The target is the addiction module toxin RelE: MYKITFLPDAENSFKKLDKPVQRRIAQKIDWLAENADKVIHHPLKSLPDDLRGLCKVRVGDYRIIYWVYDDAKHIKIYEIEHRGKDYRSIKVR

The starting binder is a nanobody (VHH): QLQLVESGGGLVQAGGSMRLSCAASRNISSGEVGWHRQAPGKQRELVAKILIFVTEYADSVKGRFTISRDNTKNTVYLQMNSLKVEDTAVYYCAAIHLSLNITYWGQGTQVTVSS

Modelled complex:
């Protein structure tokens, strides 16, 4: 089972979600932690070189942006954003 | 699979403080963990829960109890301050495996608040 940590932007985004959405996001993250070594991760496209490892997964109207560190068995959650909105930028750090 | 072991209970005077610990046998950083309590002759009730880093409390304990998590130790804590006689109960740790919708329970720890 992979360890989960949230970067500050993802923590802030998670806290702002309605409680039912928080639970659905948490369920998907729990599923990722359990199955990370068994699933195909879908990379984001058209990223700068320092973000090239970022992956996405959909949860209803939201997507979770994450990075998988297979050697450490660790997943970092970079952002949780509403699908179809393009006014947020992803920040490294 | 997942084992939960509560500790830290005992006897304390009203107005006092106590910290309960719930040690998990595996990583719980993505799960939901909570404390429930059951007084003699009463139904088990939710006291506090934490989902990742979002907390919720029963009205009867707001401002007095604090739930927290240490993921490096796979441990969840319940800090109980300003204890009242009505807080006397067996306290149970519960963890929910969110993707399977399975709830795991600890064996419970007795908290007794004397006046």
């Amino acid at each position: 089972m992979y360890k989960i940590t949230f970067l500050p932007d993802a923590e802030n985004s998670f806290k702002k979600l309605d409680k039912p959405v928080q639970r659905r996001i948490a369920q998907k993250i729990d599923w990722l932690a359990e199955n990370a070594d068994k699933v195909i991760h879908h990379p984001l496209k058209s990223l700068p070189d320092d973000l090239r490892g970022l992956c996405k997964v959909r949860v209803g109207d939201y997507r979770i942006i994450y990075w998988v560190y297979d050697d450490a068995k660790h997943i970092k959650i970079y952002e949780i954003e509403h699908r179809g909105k393009d006014y947020r930028s992803i920040k490294v750090r | 699979q997942l084992q939960l072991v509560e500790s830290g209970g005992g006897l304390v005077q009203a107005g006092g403080s106590m910290r309960l610990s719930c040690a998990a046998s595996r990583n719980i950083s993505s799960g939901e963990v909570g404390w429930h309590r059951q007084a003699p002759g009463k139904q088990r009730e939710l006291v506090a829960k934490i989902l990742i880093f979002v907390t919720e409390y029963a009205d009867s304990v707001k401002g007095r109890f604090t739930i927290s998590r240490d993921n490096t130790k796979n441990t969840v804590y319940l800090q109980m301050n300003s204890l009242k006689v009505e807080d006397t109960a067996v306290y149970y740790c519960a963890a929910i495996h969110l993707s399977l919708n399975i709830t795991y329970w600890g064996q419970g720890t007795q908290v007794t608040v004397s006046s």

Residues are numbered sequentially along each chain, not by an antibody scheme. All structures and binding outcomes here are computed predictions, not measurements.

The site is mostly helical, with a strand along one edge. The binder's CDR1 loop hydrogen-bonds to the backbone near the target's N terminus. CDR2 covers a hydrophobic patch formed by target F6, F14 and A26, while CDR3 sits against the helix carrying target D30, W31 and E34. Each step is compared with the parent, the best design up to that point.

Step 1 is F53R+L98T. In CDR2, F53 rests on target F6, E11, F14 and K15. In CDR3, L98 lies against target A26, Q27 and D30. The pair is predicted to weaken binding severely, and the model cannot place the binder reliably. Replacing hydrophobic side chains with polar ones probably costs packing, though neither change can be blamed individually.

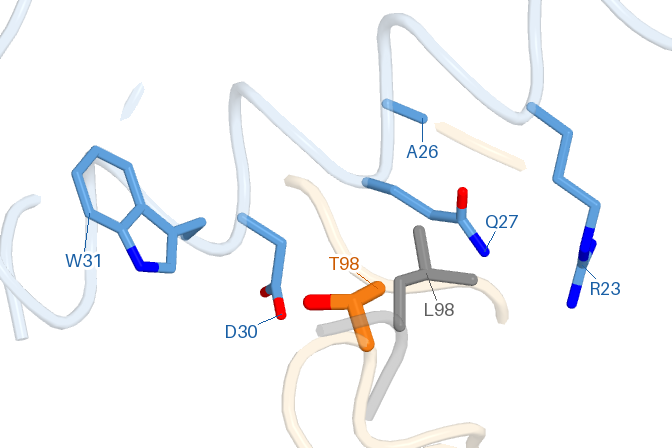
L98T is laid onto the parent's pose near target A26, Q27 and D30, with the old side chain gray, the new one orange and target residues blue. Here and below, any dashes link polar atoms that lie close in one sampled model; the text counts only contacts that most of the models share.

Step 2 makes the single change F53V, removing the ring from target F6, E11, F14 and K15. This is predicted to improve binding, and the variant becomes the parent. V53 still touches target E11 and K15, and its neighbor V54 now reaches K15 too. A compact nonpolar residue may let the loop settle more comfortably against the helix.

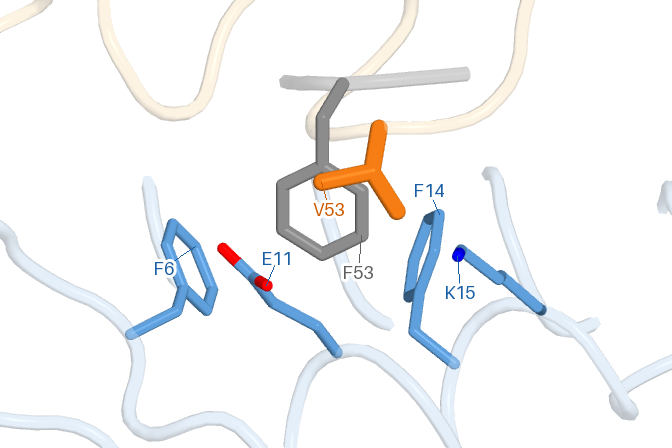
F53V is shown with target F6, E11, F14 and K15.

Step 3 is R26I+S99M. R26 in CDR1 only grazes target M1 and E34, while S99 in CDR3 rests on target D30 and W31. The modelled interaction gets weaker, so the parent stays. I26 has no lasting contact. M99 adds target Q27 and a backbone hydrogen bond to D30, but binder L98 loses its own backbone bond to that residue. Either a shifted CDR3 or the missing arginine could be responsible.

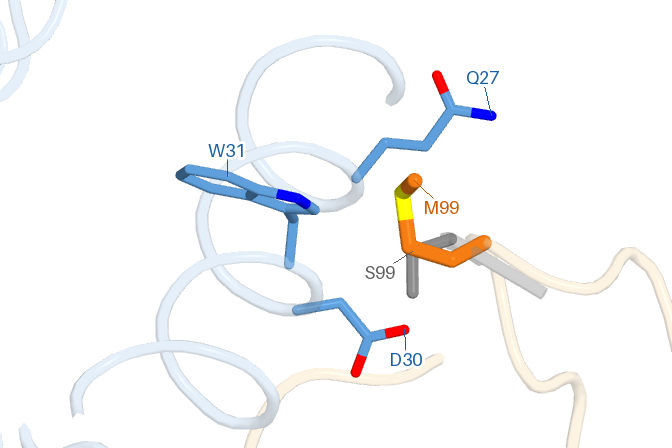
S99M is shown with target Q27, D30 and W31.

Step 4, H97Q, changes a CDR3 histidine that touches and hydrogen-bonds to target E34. It is predicted to be advantageous and is carried forward. Q97 keeps the hydrogen bond and adds nothing new, so the contacts do not explain the gain.

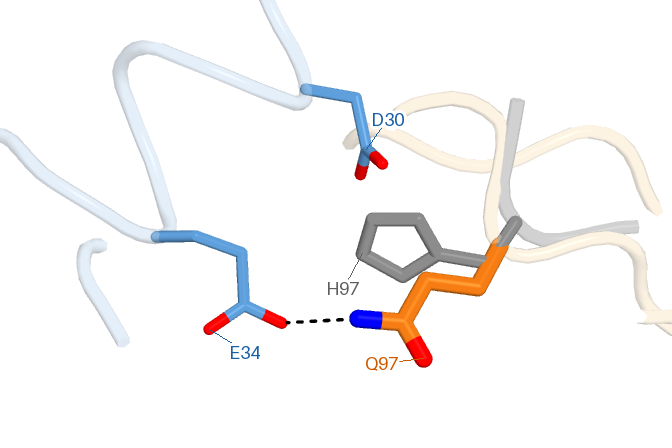
H97Q is shown beside target D30 and E34.

Step 5, Q97R, replaces that glutamine, whose partner is target E34. The change is predicted to strengthen binding and joins the parent. R97 forms salt bridges with target D30 and E34 and leans on M1. A long, positive side chain suits this acidic stretch, apparently enough to outweigh binder L98 losing its packing on target D30 and binder K49 approaching the similarly charged target R23.

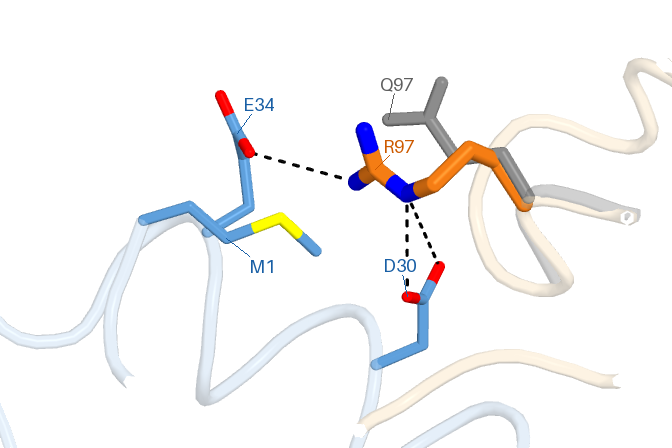
Q97R is shown with target M1, D30 and E34.

Step 6 is L98F. The leucine sits on target A26 and Q27, with its backbone hydrogen-bonded to D30. The change is predicted to impair binding greatly and is dropped. F98 keeps those contacts and reaches target R23, but binder L51 loses touch with target Q22. The ring may crowd the neighboring CDR2, a reminder that an added contact need not mean a better fit.

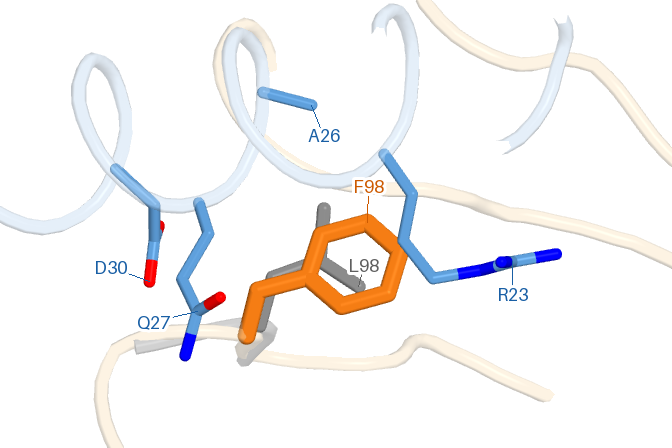
L98F is shown against target R23, A26, Q27 and D30.

Step 7 is S30Y+S99E. Both serines, in CDR1 and CDR3 respectively, touch and hydrogen-bond to target D30, and S99 also meets target W31. The modelled interaction gets much weaker, with no dependable pose, and neither change is kept. Tyrosine may be too bulky, or glutamate may be repelled by the acidic helix, but this step cannot separate the two.

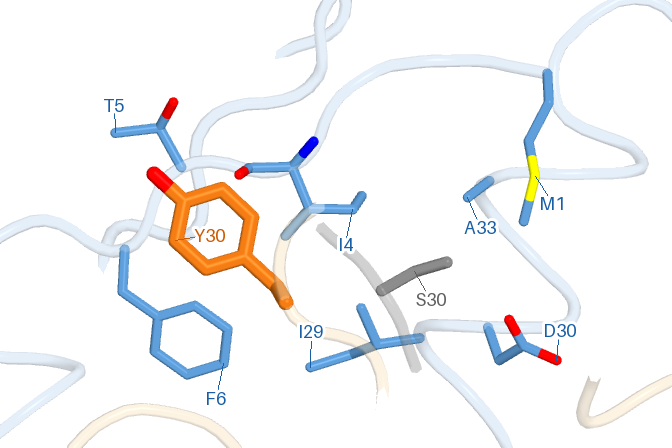
S30Y is laid onto the parent's pose among target I4, F6, I29, D30 and A33.

Step 8 is S30E+I52L. Binder S30 hydrogen-bonds to target D30, and I52 in CDR2 covers target F6, F14 and A26. Together the changes are predicted to improve binding, and both enter the parent. L52 extends its reach to target I29, and binder V53 gains target F6 and F14, suggesting a snugger fit over the hydrophobic patch. E30 lies against target M1, D30 and A33, despite sharing D30's charge. Nearby, binder R26 settles on target M1, while binder N27 loses its hydrogen bond to the backbone of target Y2. This step alone cannot assign the credit.

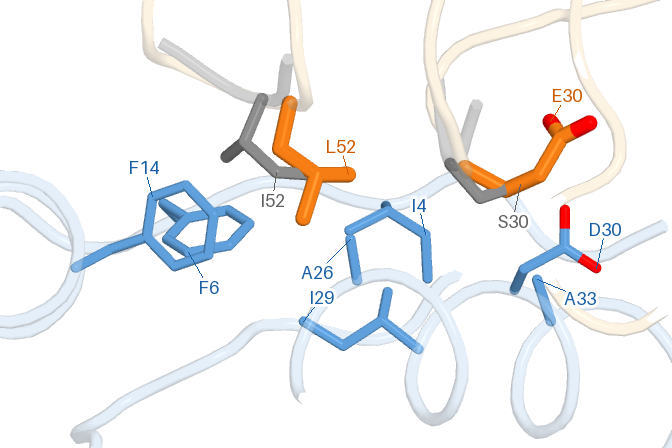
S30E+I52L is shown with target F6, F14, A26, I29, D30 and A33.

Step 9, S99K, replaces the serine that hydrogen-bonds to target D30 and touches W31. It is predicted to be highly damaging and is discarded. No reliable pose emerges, so contacts offer no explanation. Lysine might seem a match for the acidic helix, but binder R97 already engages those acids, and another positive charge could interfere.

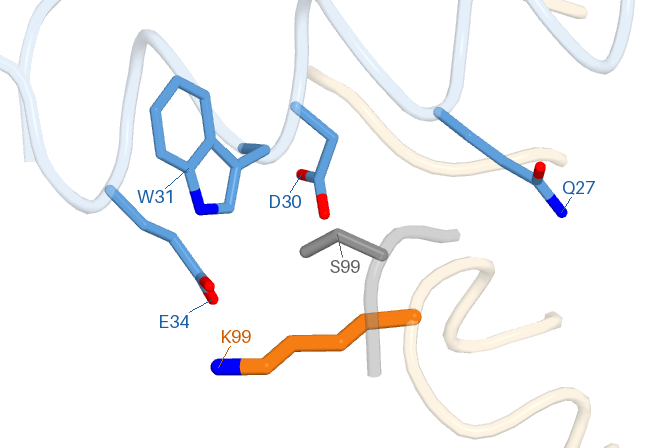
S99K is shown near target Q27, D30, W31 and E34.

Step 10, L52I, restores isoleucine where leucine contacts target F6, F14, A26 and I29. This is predicted to weaken binding sharply, so L52 stays. I52 reaches only F6 and F14, and CDR1 loses packing against target M1, I4 and A33. The two residues are isomers, which points to shape: leucine branches farther from the backbone and seems to fit the patch better. With binder E30 present, leucine matters in its own right.

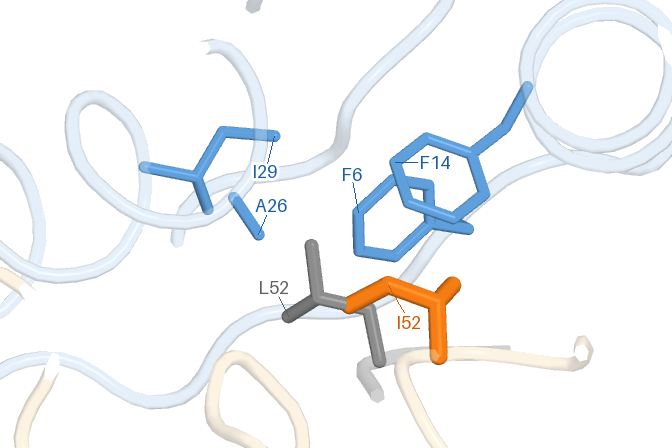
L52I is shown with target F6, F14, A26 and I29.

Step 11 is R97K. The arginine forms salt bridges with target D30 and E34 and rests against M1 and D30. The modelled interaction gets far weaker, and arginine is retained. K97 preserves the salt bridges but shifts its packing to E34. CDR1 contacts also rearrange, with binder S29 losing its hydrogen bond to the backbone of target I4. Charge alone appears insufficient, and arginine's reach and broad tip may help position both loops.

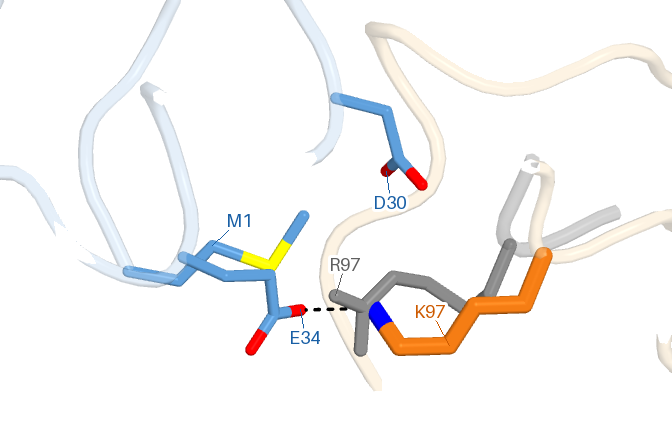
R97K is shown beside target M1, D30 and E34.

Step 12, R26M, changes the CDR1 arginine lying against target M1. It is predicted to impair binding markedly and is not kept. M26 finds no stable partner, and binder S29, L52 and R97 lose packing on target I4, I29 and D30, respectively. The arginine may support the wider pose more than its modest contact suggests.

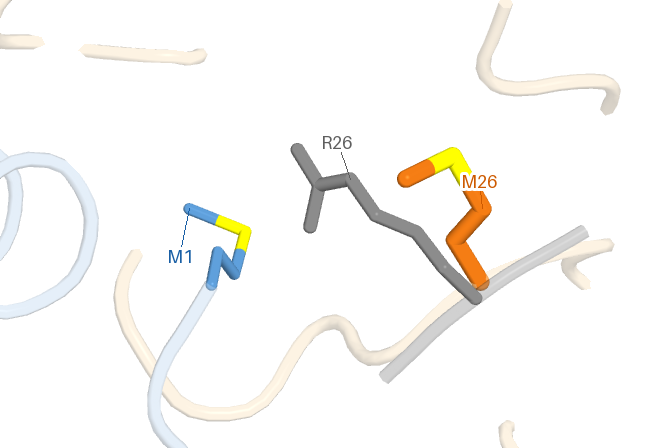
R26M is shown next to target M1.

Step 13 is N27K+E32S, both in CDR1. N27 hydrogen-bonds to the backbone of target M1 and touches K3, while E32 forms a salt bridge with target R23. The pair is predicted to be very damaging, leaving the parent unchanged. The new pose is uncertain, but a lysine near target K3 could be repelled, and serine cannot replace the salt bridge. Either or both may matter.

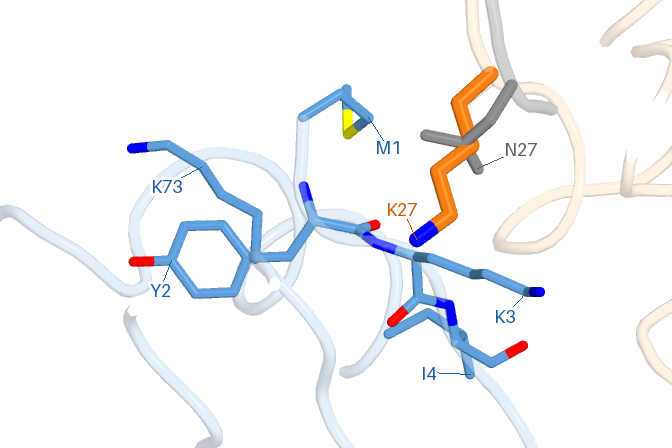
N27K is laid onto the parent's pose near target M1, Y2, K3 and I4.

Step 14 is R26I+V54Y. R26 touches target M1, and V54 in CDR2 sits on target F14 and K15. The combination is predicted to weaken binding greatly and is set aside. The model finds no convincing placement. Tyrosine might overfill the valine's space, but since losing R26 is costly by itself in step 12, V54Y cannot be judged here.

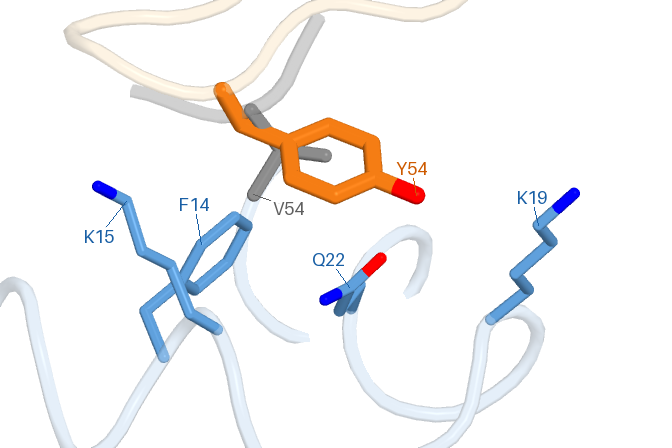
V54Y is laid onto the parent's pose beside target F14, K15, K19 and Q22.

Step 15, N27G, removes the side chain that meets target K3 and hydrogen-bonds to the backbone of M1. The modelled interaction gets weaker, so N27 remains. G27 makes no persistent contact. The lost interactions probably account for this, perhaps along with the flexibility glycine gives a loop.

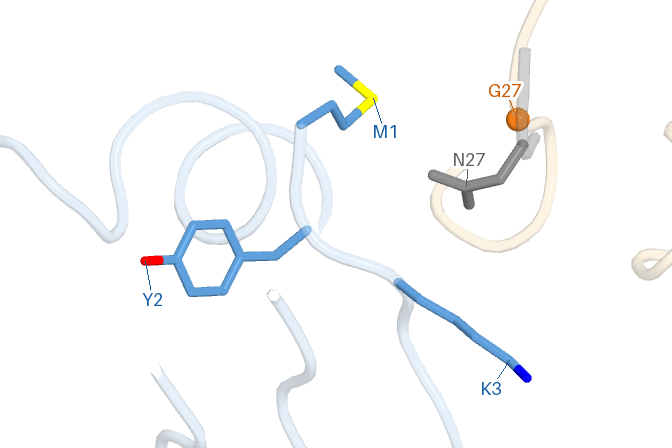
N27G is shown with target M1, Y2 and K3.

Step 16, E56D, shortens the CDR2 acid paired with target K19. It is predicted to be tolerated, with no clear gain, and the parent keeps E56. D56 makes the same salt bridge, probably because the flexible lysine can adjust to either length.

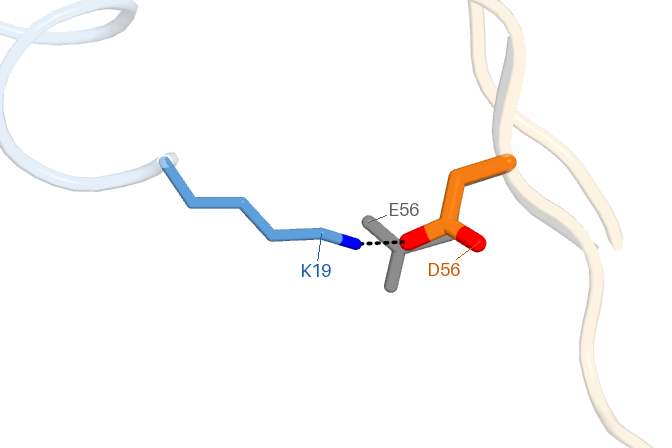
E56D is shown beside target K19.

Step 17 is S99Y, again replacing the serine that contacts target D30 and W31. Predicted binding is essentially unchanged, and S99 stays. Y99 touches the same residues and hydrogen-bonds to D30 through its backbone. Since a large ring fits here, the trouble with lysine is more plausibly its charge than its size.

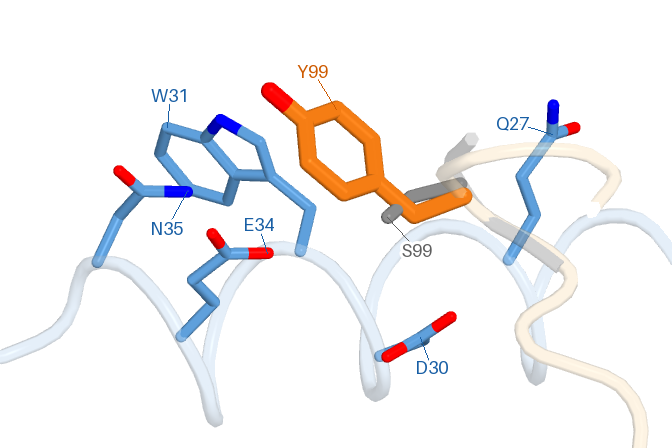
S99Y is shown with target Q27, D30, W31, E34 and N35.

Step 18, R97Q, returns glutamine to the position where arginine engages target M1, D30 and E34. It is predicted to impair binding severely and is rejected. The binder no longer has a well-defined pose. Glutamine cannot form salt bridges, so this result and step 11 together suggest that the position needs both arginine's charge and its shape.

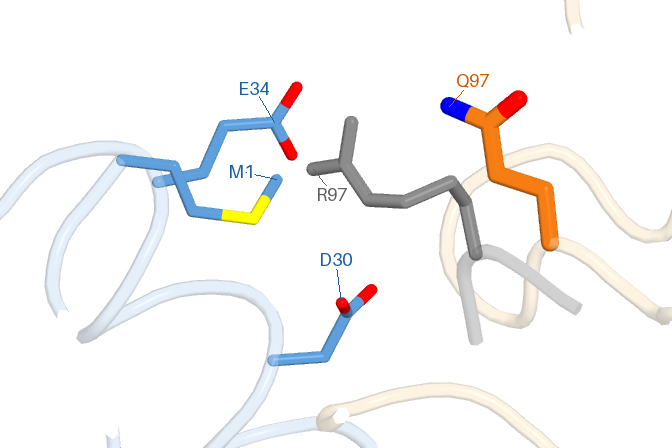
R97Q is shown with target M1, D30 and E34.

The best design of the series comes from step 8. It differs from the start by S30E+I52L+F53V+H97R and is predicted to bind much more strongly.

Its sequence is: QLQLVESGGGLVQAGGSMRLSCAASRNISEGEVGWHRQAPGKQRELVAKILLVVTEYADSVKGRFTISRDNTKNTVYLQMNSLKVEDTAVYYCAAIRLSLNITYWGQGTQVTVSS

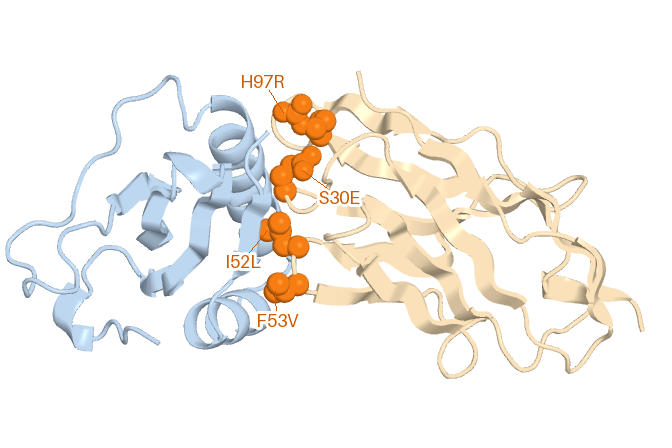
The whole final complex is shown with the target pale blue, the binder pale orange and the side chains of S30E+I52L+F53V+H97R as orange spheres.

Against this target, the predictions favor a binder that fits the hydrophobic patch closely while engaging the acidic helix. On the patch of target F6, F14, A26 and I29, they prefer leucine to isoleucine at binder position 52 and valine to phenylalanine at 53, flanked by the nonpolar L51 and V54. Facing target D30 and E34, they favor arginine at 97, where even lysine is a poor substitute. Beside it, position 98 does much better with leucine than with phenylalanine, while 99 accepts the neutral serine or tyrosine.

Around this core, the predictions favor keeping binder R26 and N27 at the target's N terminus, where S29 also bonds to the backbone. Either acid serves at binder position 56, opposite target K19. Binder E32 pairs with target R23 and binder E30 lies against target A33, but neither has an individually established benefit. The changes to avoid are lysine at 99, a ring at 98, loss of the CDR1 contacts with target M1, and seemingly conservative swaps at 52 and 97 that keep the chemistry but alter the shape.